Target: GNAT family N-acetyltransferase, from Corynebacterium hindlerae: MLVAQLDDLTPRQVWELLKLRVDVFVVEQHCPYQEIDSIDLTAMHILAYDGPLVGYARVYAEEGVWHLGRLCVGKQARGTGLAQEIMHRALQLCDGPVHLTAQTPLVSWYEAFGFEVSGEEFDWDGIPHTPMRKKFLR
Starting antibody, HC then LC, with each chain numbered sequentially from 1: VH: EVQLVESGGGLVQPGGSLRLSCATSGYTFSDYDMHWMRQAPGKGLEWVAGIDLSSGSTSYADSVKGRFTISVDKSKNTLYLQMNSLRAEDTAVYYCARDGKPFYILYLPVFDVWGQGTLVTVSS VL: DIQMTQSPSSLSASVGDRVTITCRASQDIDYRLNWYQQKPGKAPKLLIYYTRSLESGVPSRFSGSGSGTDYTLTISSLQPEDFATYYCQQYYDGIVTFGAGTKVEIK

Co-folded model of the target and the binder:
């Protein structure tokens, strides 16, 4: 997997990661909100290739806490264990507690990595979300 | 309102052919994958075929592979099942269904909307 | 192909009873399991997807649980409209599989 900050990626790699995120979160998931945000400028980006780009996540640290987001896998690569591989790679970058906001149906998936529910479910753009955290054990 | 309406069922002799249609309305057809299921009289549900509306990729149950073809006409918002070399065991009510709950990190077809079904009877 | 063993094949229950239906997969399906309800002469209706997520408009007396190979649908207090046949459905390696069904009848 390729791990880099935005400025260390080629223009084509930036286009590839944004295209994957838009295809999954905006087009497939029908969430017409601003997908690209300022976090992209400072985050560590995790790009998984199998020929084309097929998987992605980002992590960033703020005030001693890591945040993981935008985890997605291209439709053709789902069911191959790739999401688990990306998650493991992302967690290796995090040298502190990790927070994320899960789409609520996927809470069980995140729990398998040691995340626990950390707040009440809330609606974000019509999609239920649940805050989760993973304690740092080292 | 999301609606799926099957048609094209009927009586056909073994070895014959039949084409089922599933007319869709109330949503953007190309946004969702589509599947065919069937249910023999007095029996349980069986998956028959699926089609990815974005790539055109298809999948089939072993019992129908090589005999049935799933297809779409996006200009008519319609799903089809071409059934060839029909056998008595293909007798069933055929349902079309929409995979309406895509996940961004895993694949699980979730059939959130079903048609009413159309009966296919294969007998002499 | 993954084999799905759904049990019991049928059961009789009274209004107000707690009903439990199980599905066992021949291998780990990693929560990729849905539940459907079907009444005679009608199309199936989605109840629960991805093990425990309740479909919109489905009463909260329905719940799902499980992991690995073993999954359960629970109806906490059976109502007259719940007498139906219930199916689990999973996905593995390009193939969708349904359980054989559980018929819930009035005692």
């Amino acid at each position: 997997m390729l791990v880099a900050q935005l400025d260390d990626l080629t223009p084509r790699q930036v286009w590839e990661l944004l295209k994957l995120r838009v295809d999954v979160f905006v087009v497939e998931q029908h969430c017409p909100y601003q997908e690209i945000d300022s976090i992209d400028l400072t985050a560590m980006h995790i790009l998984a290739y199998d020929g084309p780009l097929v998987g992605y996540a980002r992590v960033y640290a703020e005030e001693g806490v890591w945040h993981l987001g935008r985890l997605c896998v291209g439709k053709q690569a789902r069911g191959t264990g790739l999401a688990q591989e990306i998650m493991h790679r992302a967690l290796q970058l995090c040298d502190g507690p990790v927070h994320l906001t899960a789409q609520t149906p996927l809470v069980s998936w995140y729990e398998a990595f040691g995340f626990e529910v950390s707040g009440e479910e809330f609606d974000w753009d019509g999609i239920p979300h649940t805050p989760m955290r993973k304690k740092f054990l080292r | 309102e999301v609606q799926l309406v099957e048609s094209g069922g009927g009586l056909v002799q073994p070895g014959g052919s039949l084409r089922l249609s599933c007319a869709t309305s109330g949503y953007t057809f190309s946004d969702y994958d589509m599947h065919w299921m069937r249910q023999a009289p007095g029996k349980g549900l069986e998956w028959v075929a699926g089609i990815d509306l974005s790539s055109g990729s298809t999948s089939y149950a072993d019992s129908v592979k090589g005999r049935f073809t799933i297809s779409v006409d996006k200009s008519k918002n319609t799903l089809y099942l071409q059934m060839n070399s029909l056998r008595a065991e293909d007798t069933a009510v055929y349902y079309c269904a929409r995979d309406g709950k895509p996940f961004y990190i895993l694949y699980l077809p979730v059939f959130d909307v079903w048609g009413q079904g159309t009966l296919v009877t294969v007998s002499s | 192909d993954i084999q799905m063993t759904q049990s019991p094949s049928s059961l009789s229950a009274s209004v107000g009873d707690r009903v439990t239906i199980t599905c066992r997969a021949s291998q780990d399906i990693d929560y990729r399991l849905n539940w459907y309800q079907q009444k005679p002469g009608k199309a199936p209706k989605l109840l629960i997807y991805y093990t425990r997520s309740l479909e919109s408009g489905v009463p909260s007396r329905f719940s799902g649980s499980g992991s690995g190979t073993d999954y359960t649908l629970t109806i906490s207090s059976l109502q007259p409209e719940d007498f139906a046949t219930y199916y689990c459905q999973q996905y593995y390696d390009g193939i969708v599989t349904f359980g054989a069904g559980t018929k819930v009848e009035i005692k």

Every structure and every binding outcome described here comes out of a computer model; none has been measured at the bench.

Take the starting antibody as the parent. Is it correct to say that mutating Y to T at position 50 of LC gives a variant that outperforms the parent in predicted binding?
Prediction: Incorrect; it falls far below the parent, which stays as it was. Position 50 sits in CDR-L2, where the parent's Y50 lies against the target's P105. With T50 the model finds no placement it can trust. Threonine is smaller and has no aromatic ring, so it probably cannot replace that contact.

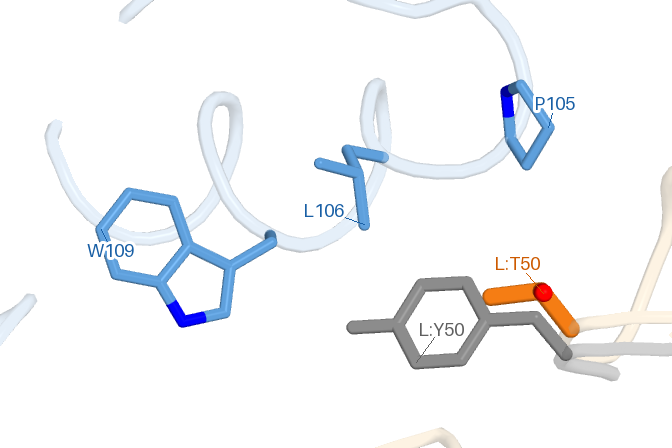
LC Y to T at position 50, with the old side chain in gray, the new one in orange and the target's P105, L106 and W109 in blue. Here and below, any dashes link polar atoms that lie close in one sampled model; the text goes by what most predictions agree on, which may be fewer bonds.

If we introduce Y to R at position 92 of LC, in CDR-L3, should we expect the binder to improve?
Prediction: Yes, improvement is expected, and R92 joins the parent. Now look for the reason at the interface: Y92 has no lasting contact with the target, and neither does R92. The mutation swaps an aromatic side chain for a positively charged one, but the contacts do not explain the gain.

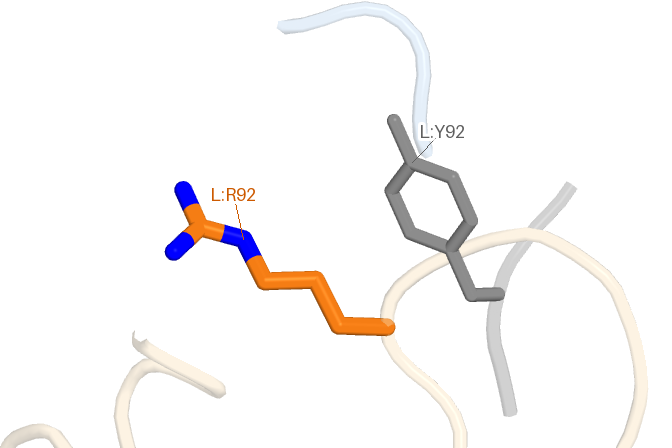
LC Y to R at position 92, where no target residue is close enough to be drawn.

Is D to P at position 31 of HC harmful or helpful to the modelled complex with the target?
Prediction: Neither; it is roughly neutral, and the parent keeps D31. In CDR-H1, D31 hydrogen-bonds to the target's H30. P31 gives that up and rests against the target's V27 instead, while neighboring HC Y32 gains packing on H30. Elsewhere, LC R52 loses its hydrogen bond to the target's S108. A new apolar contact may roughly offset the polar ones lost.

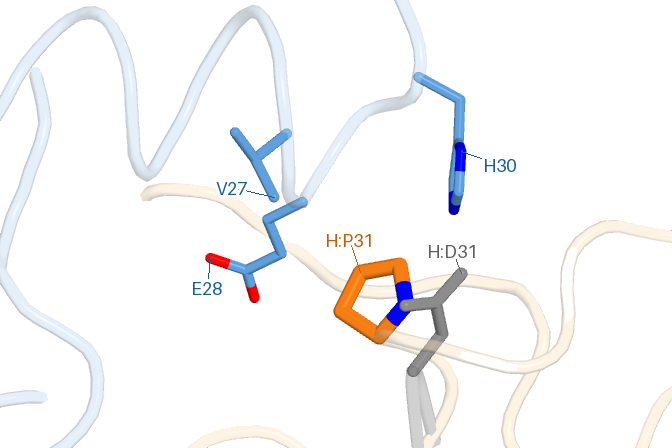
HC D to P at position 31, shown with the target's V27, E28 and H30.

I'm tempted to drop a triple HC variant from the panel: D to E at position 33, Y to Q at position 104 and I to W at position 105. Would that mean missing a better binder?
Prediction: No, drop it; binding is expected to decline sharply, and the parent is unchanged. In CDR-H1, D33 forms a salt bridge with the target's K75, whereas E33 hardly reaches it. In CDR-H3, Q104 keeps the backbone pairing with the target's V73 and its side chain hydrogen-bonds to Q103 and to the backbone of L71, but it loses packing on Q29, L71 and C72. W105 keeps I105's contacts and adds V73. A weakened charge pair and a less apolar residue 104 may both contribute, but the three mutations arrive together, so none can be blamed alone.

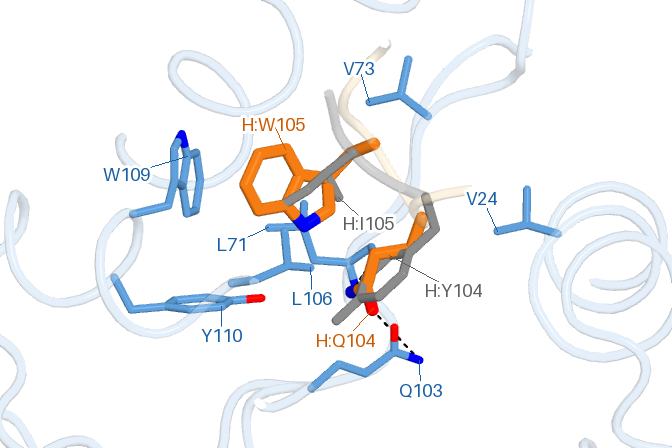
HC Y to Q at position 104 and I to W at position 105, shown with the target's V24, L71, V73, Q103, L106, W109 and Y110.

Assume F to Y at position 103 of HC is introduced. Is binding to the target predicted to drop?
Prediction: Yes, it is predicted to drop, and the parent keeps F103. This CDR-H3 residue packs on the target's L106, and its backbone hydrogen-bonds to R78. In the variant the whole binder shifts: Y103 meets V24, Q29 and R78, and its backbone bonds to Q103 instead. HC Y104 loses F25 and Q29 but picks up P105. The added hydroxyl is probably less at home than a plain ring beside apolar L106.

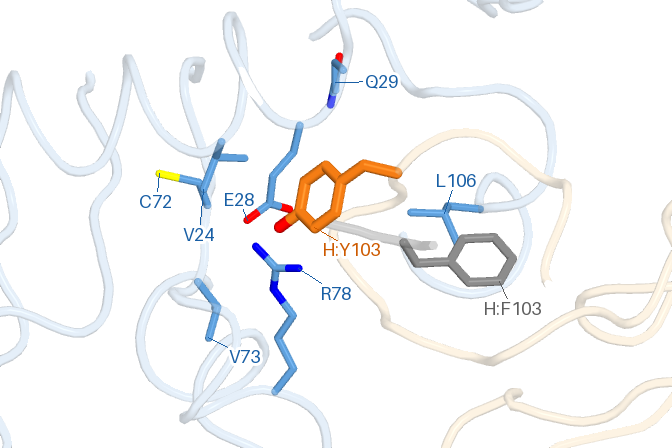
HC F to Y at position 103, shown with the target's V24, E28, Q29, C72, V73, R78 and L106.

Return to position 50 of LC, this time with Y to K. Is it correct to say that this variant outperforms the parent in predicted binding?
Prediction: Incorrect; it underperforms by a wide margin, and the parent keeps Y50. In the current parent, Y50 packs on both P105 and L106 of the target. K50 has no reliable modelled placement. A charged, ringless side chain is probably a poor partner for a proline and a leucine.

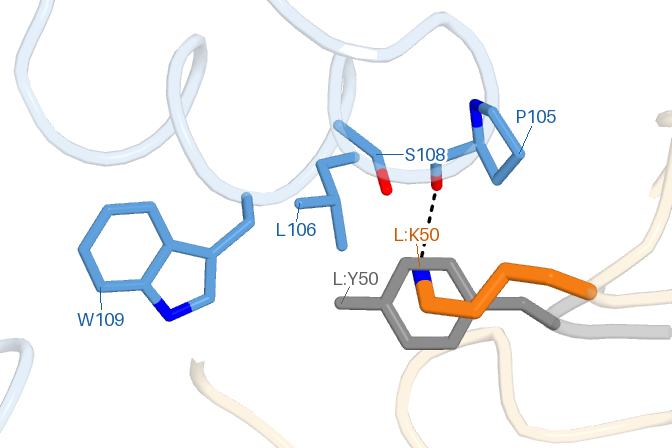
LC Y to K at position 50, shown with the target's P105, L106, S108 and W109.

If we introduce Y to W at position 104 of HC together with I to N at position 29 and Y to F at position 31 of LC, should we expect the binder to improve?
Prediction: No, expect a large decline; the parent carries on without them. W104 keeps the backbone pairing with the target's V73 and adds hydrogen bonds to R78 and Q103, yet it loses packing on F25, L71, C72 and L106. In CDR-L1, residue 29 has no lasting contact before or after, and F31 still packs on S108 as Y31 does. Tryptophan's extra bulk may disturb the fit at 104, but this trial cannot separate the three mutations.

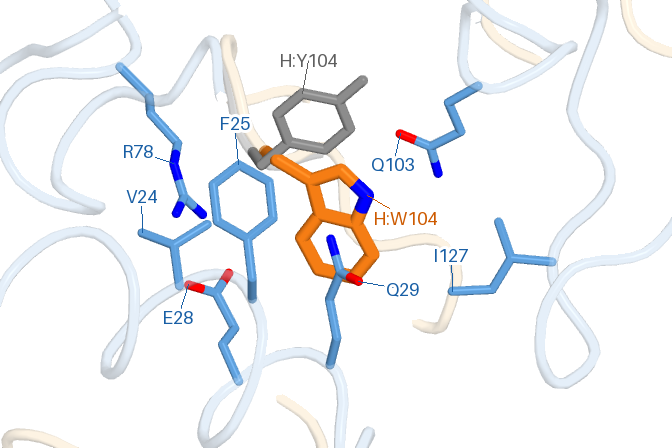
HC Y to W at position 104, shown with the target's V24, F25, E28, Q29, R78, Q103 and I127.

Is Y to F at position 107 of HC harmful or helpful to the modelled complex with the target?
Prediction: Harmful, and strongly so; the parent keeps Y107. Both Y107 and F107, in CDR-H3, pack on the target's R78, and HC L106 even gains a contact with W109. The mutation removes only a hydroxyl, so that group presumably matters, though the contacts do not show how.

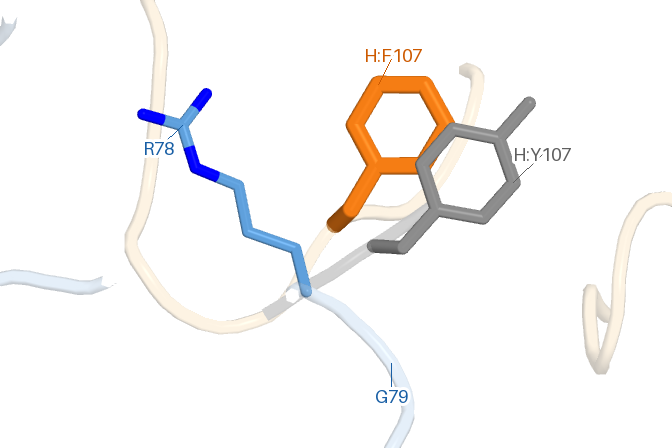
HC Y to F at position 107, shown with the target's R78 and G79.

I'm tempted to drop Y to F at position 50 of LC from the panel. Would that mean missing a better binder?
Prediction: No, drop it; binding is expected to fall far below the parent's, and Y50 stays. F50 still packs on the target's P105 and L106, and even adds W109. Meanwhile HC Y104 loses L71 and L106. Keeping the ring is evidently not enough in the model; the missing hydroxyl is the likely cause, although no contact of its own is seen.

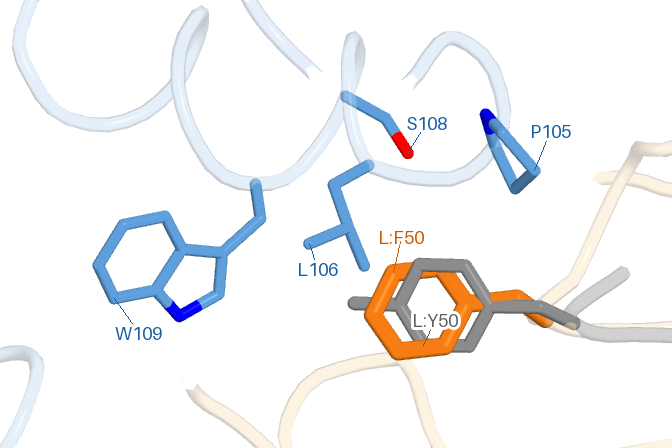
LC Y to F at position 50, shown with the target's P105, L106, S108 and W109.

Assume K to Y at position 101 of HC is introduced. Is binding to the target predicted to drop?
Prediction: Yes, it is predicted to drop a long way, so K101 remains in the parent. K101 belongs to CDR-H3 but has no lasting contact with the target, and Y101 cannot be placed with confidence. The mutation removes a positive charge and adds a ring, but the contacts do not say which matters.

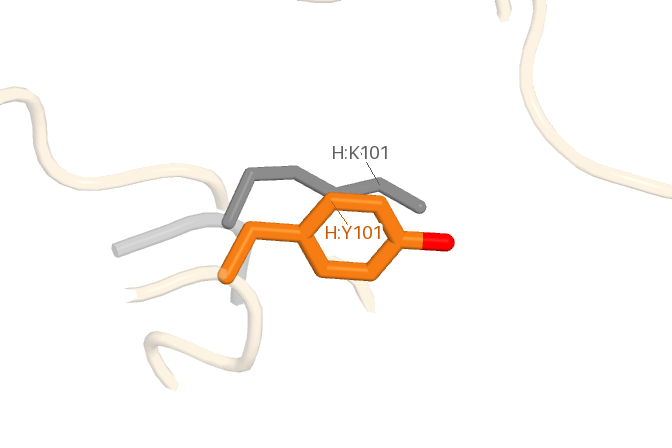
HC K to Y at position 101, where no target residue is close enough to be drawn.

Is it correct to say that mutating P to L at position 102 of HC gives a variant that outperforms the parent in predicted binding?
Prediction: Correct; it outperforms the parent, and L102 is carried forward beside LC R92. In CDR-H3, P102 offers a backbone hydrogen bond to the target's Q29. L102 keeps it and also packs on E28. Nearby, HC D52 and S54 gain hydrogen bonds to Q76, and L106 gains W109, while I105 loses C72. Leucine's larger apolar side chain probably gives this edge more surface to share.

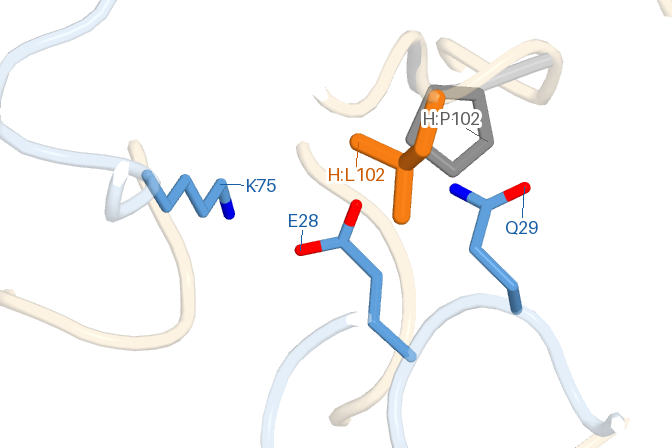
HC P to L at position 102, shown with the target's E28, Q29 and K75.

If we introduce L to I at position 108 of HC, should we expect the binder to improve?
Prediction: No, expect a decline; the parent keeps L108. This CDR-H3 residue has no lasting contact with the target in either form. Leucine and isoleucine are equally apolar and differ only in shape, and the contacts leave the loss unexplained.

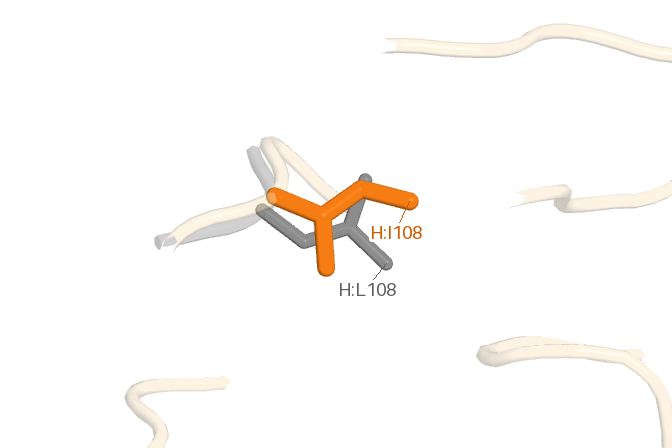
HC L to I at position 108, where no target residue is close enough to be drawn.

Is the combination of Y to P at position 104 of HC with Y to L at position 31 and S to T at position 53 of LC harmful or helpful to the modelled complex?
Prediction: Helpful; all three mutations join the parent. P104 gives up packing on the target's V24, Q29, L71 and Q103, but keeps F25 and L106, along with its backbone hydrogen bonds to V73 and R78. L31 still packs on S108, and T53 still packs on P105. HC L102 loses its backbone bond to Q29. The surviving backbone bonds suggest that a large side chain at 104 is not essential, but the gain belongs to the trio, not to any one member.

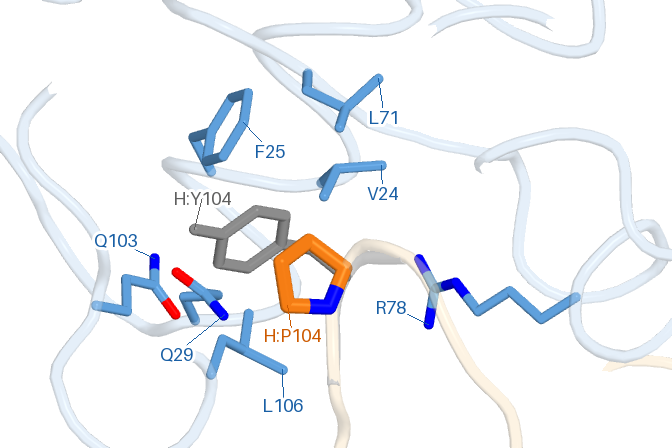
HC Y to P at position 104, shown with the target's V24, F25, Q29, L71, R78, Q103 and L106.

I'm tempted to drop L to M at position 102 of HC from the panel. Would that mean missing a better binder?
Prediction: No, it is expected to bind about the same, and the parent keeps L102. M102 still packs on the target's E28, adds K75 and restores the backbone hydrogen bond to Q29. Both side chains are apolar and similar in size, which may be why so little changes.

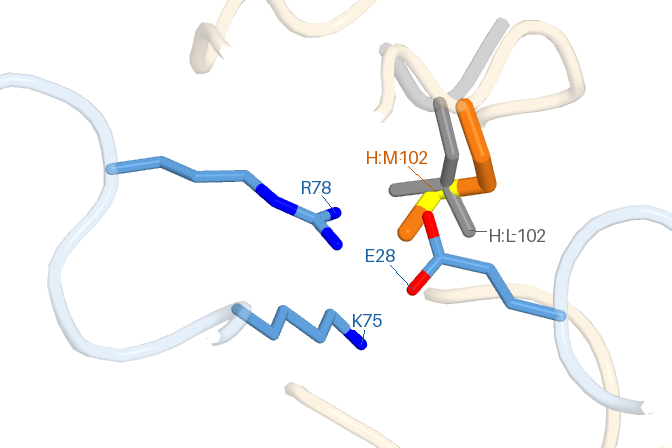
HC L to M at position 102, shown with the target's E28, K75 and R78.

So which design stands as the overall best? It is the parent as it now is, with L102 and P104 in HC and L31, T53 and R92 in LC, and its predicted binding is far better than the starting antibody's.
Best design, HC then LC: VH: EVQLVESGGGLVQPGGSLRLSCATSGYTFSDYDMHWMRQAPGKGLEWVAGIDLSSGSTSYADSVKGRFTISVDKSKNTLYLQMNSLRAEDTAVYYCARDGKLFPILYLPVFDVWGQGTLVTVSS VL: DIQMTQSPSSLSASVGDRVTITCRASQDIDLRLNWYQQKPGKAPKLLIYYTRTLESGVPSRFSGSGSGTDYTLTISSLQPEDFATYYCQQYRDGIVTFGAGTKVEIK

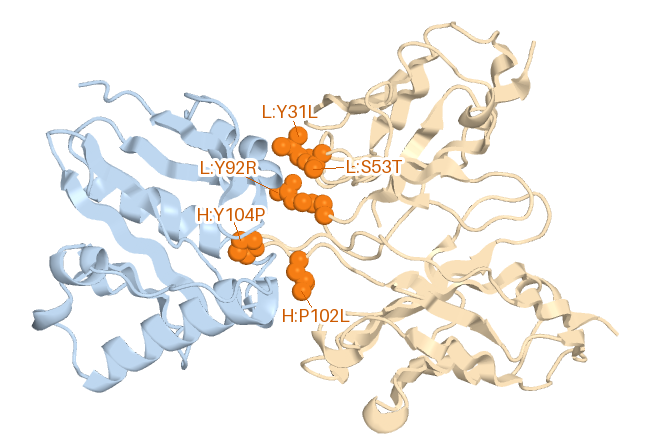
The whole complex, with the target in pale blue, the binder in pale orange and the side chains that differ from the start as orange spheres.

What, then, does this target want from a binder? The predictions favor acids facing K75: HC D33 and D52 both form salt bridges with it, and lengthening D33 to E weakens the contact, though only in a losing trio. HC D31 and Y32 hydrogen-bond to H30, but D31 looks replaceable.

On CDR-H3, the predictions favor an apolar side chain at 102, with L or M serving equally, and F rather than Y at 103. At 104, what persists is backbone bonding to V73. P is favored there within its trio, while Q and W appear only in losing combinations. I105 packs among L71, A83, L106 and W109; W has been tried there only in company. Y107 is best left alone, since even F is costly.

On LC, the predictions favor keeping Y50: T, K and F all bring large losses, even though Y50 has no lasting contact in the best design's complex. R52 reaches S108 and E111, a sensible match of positive with negative charge, though it is never mutated here. Y49 and T53 pack on P105, and L31 on S108.

Finally, residues out of the target's reach still count. R at LC 92 is favored, and K101 and L108 of HC are best kept, for reasons the contacts do not reveal.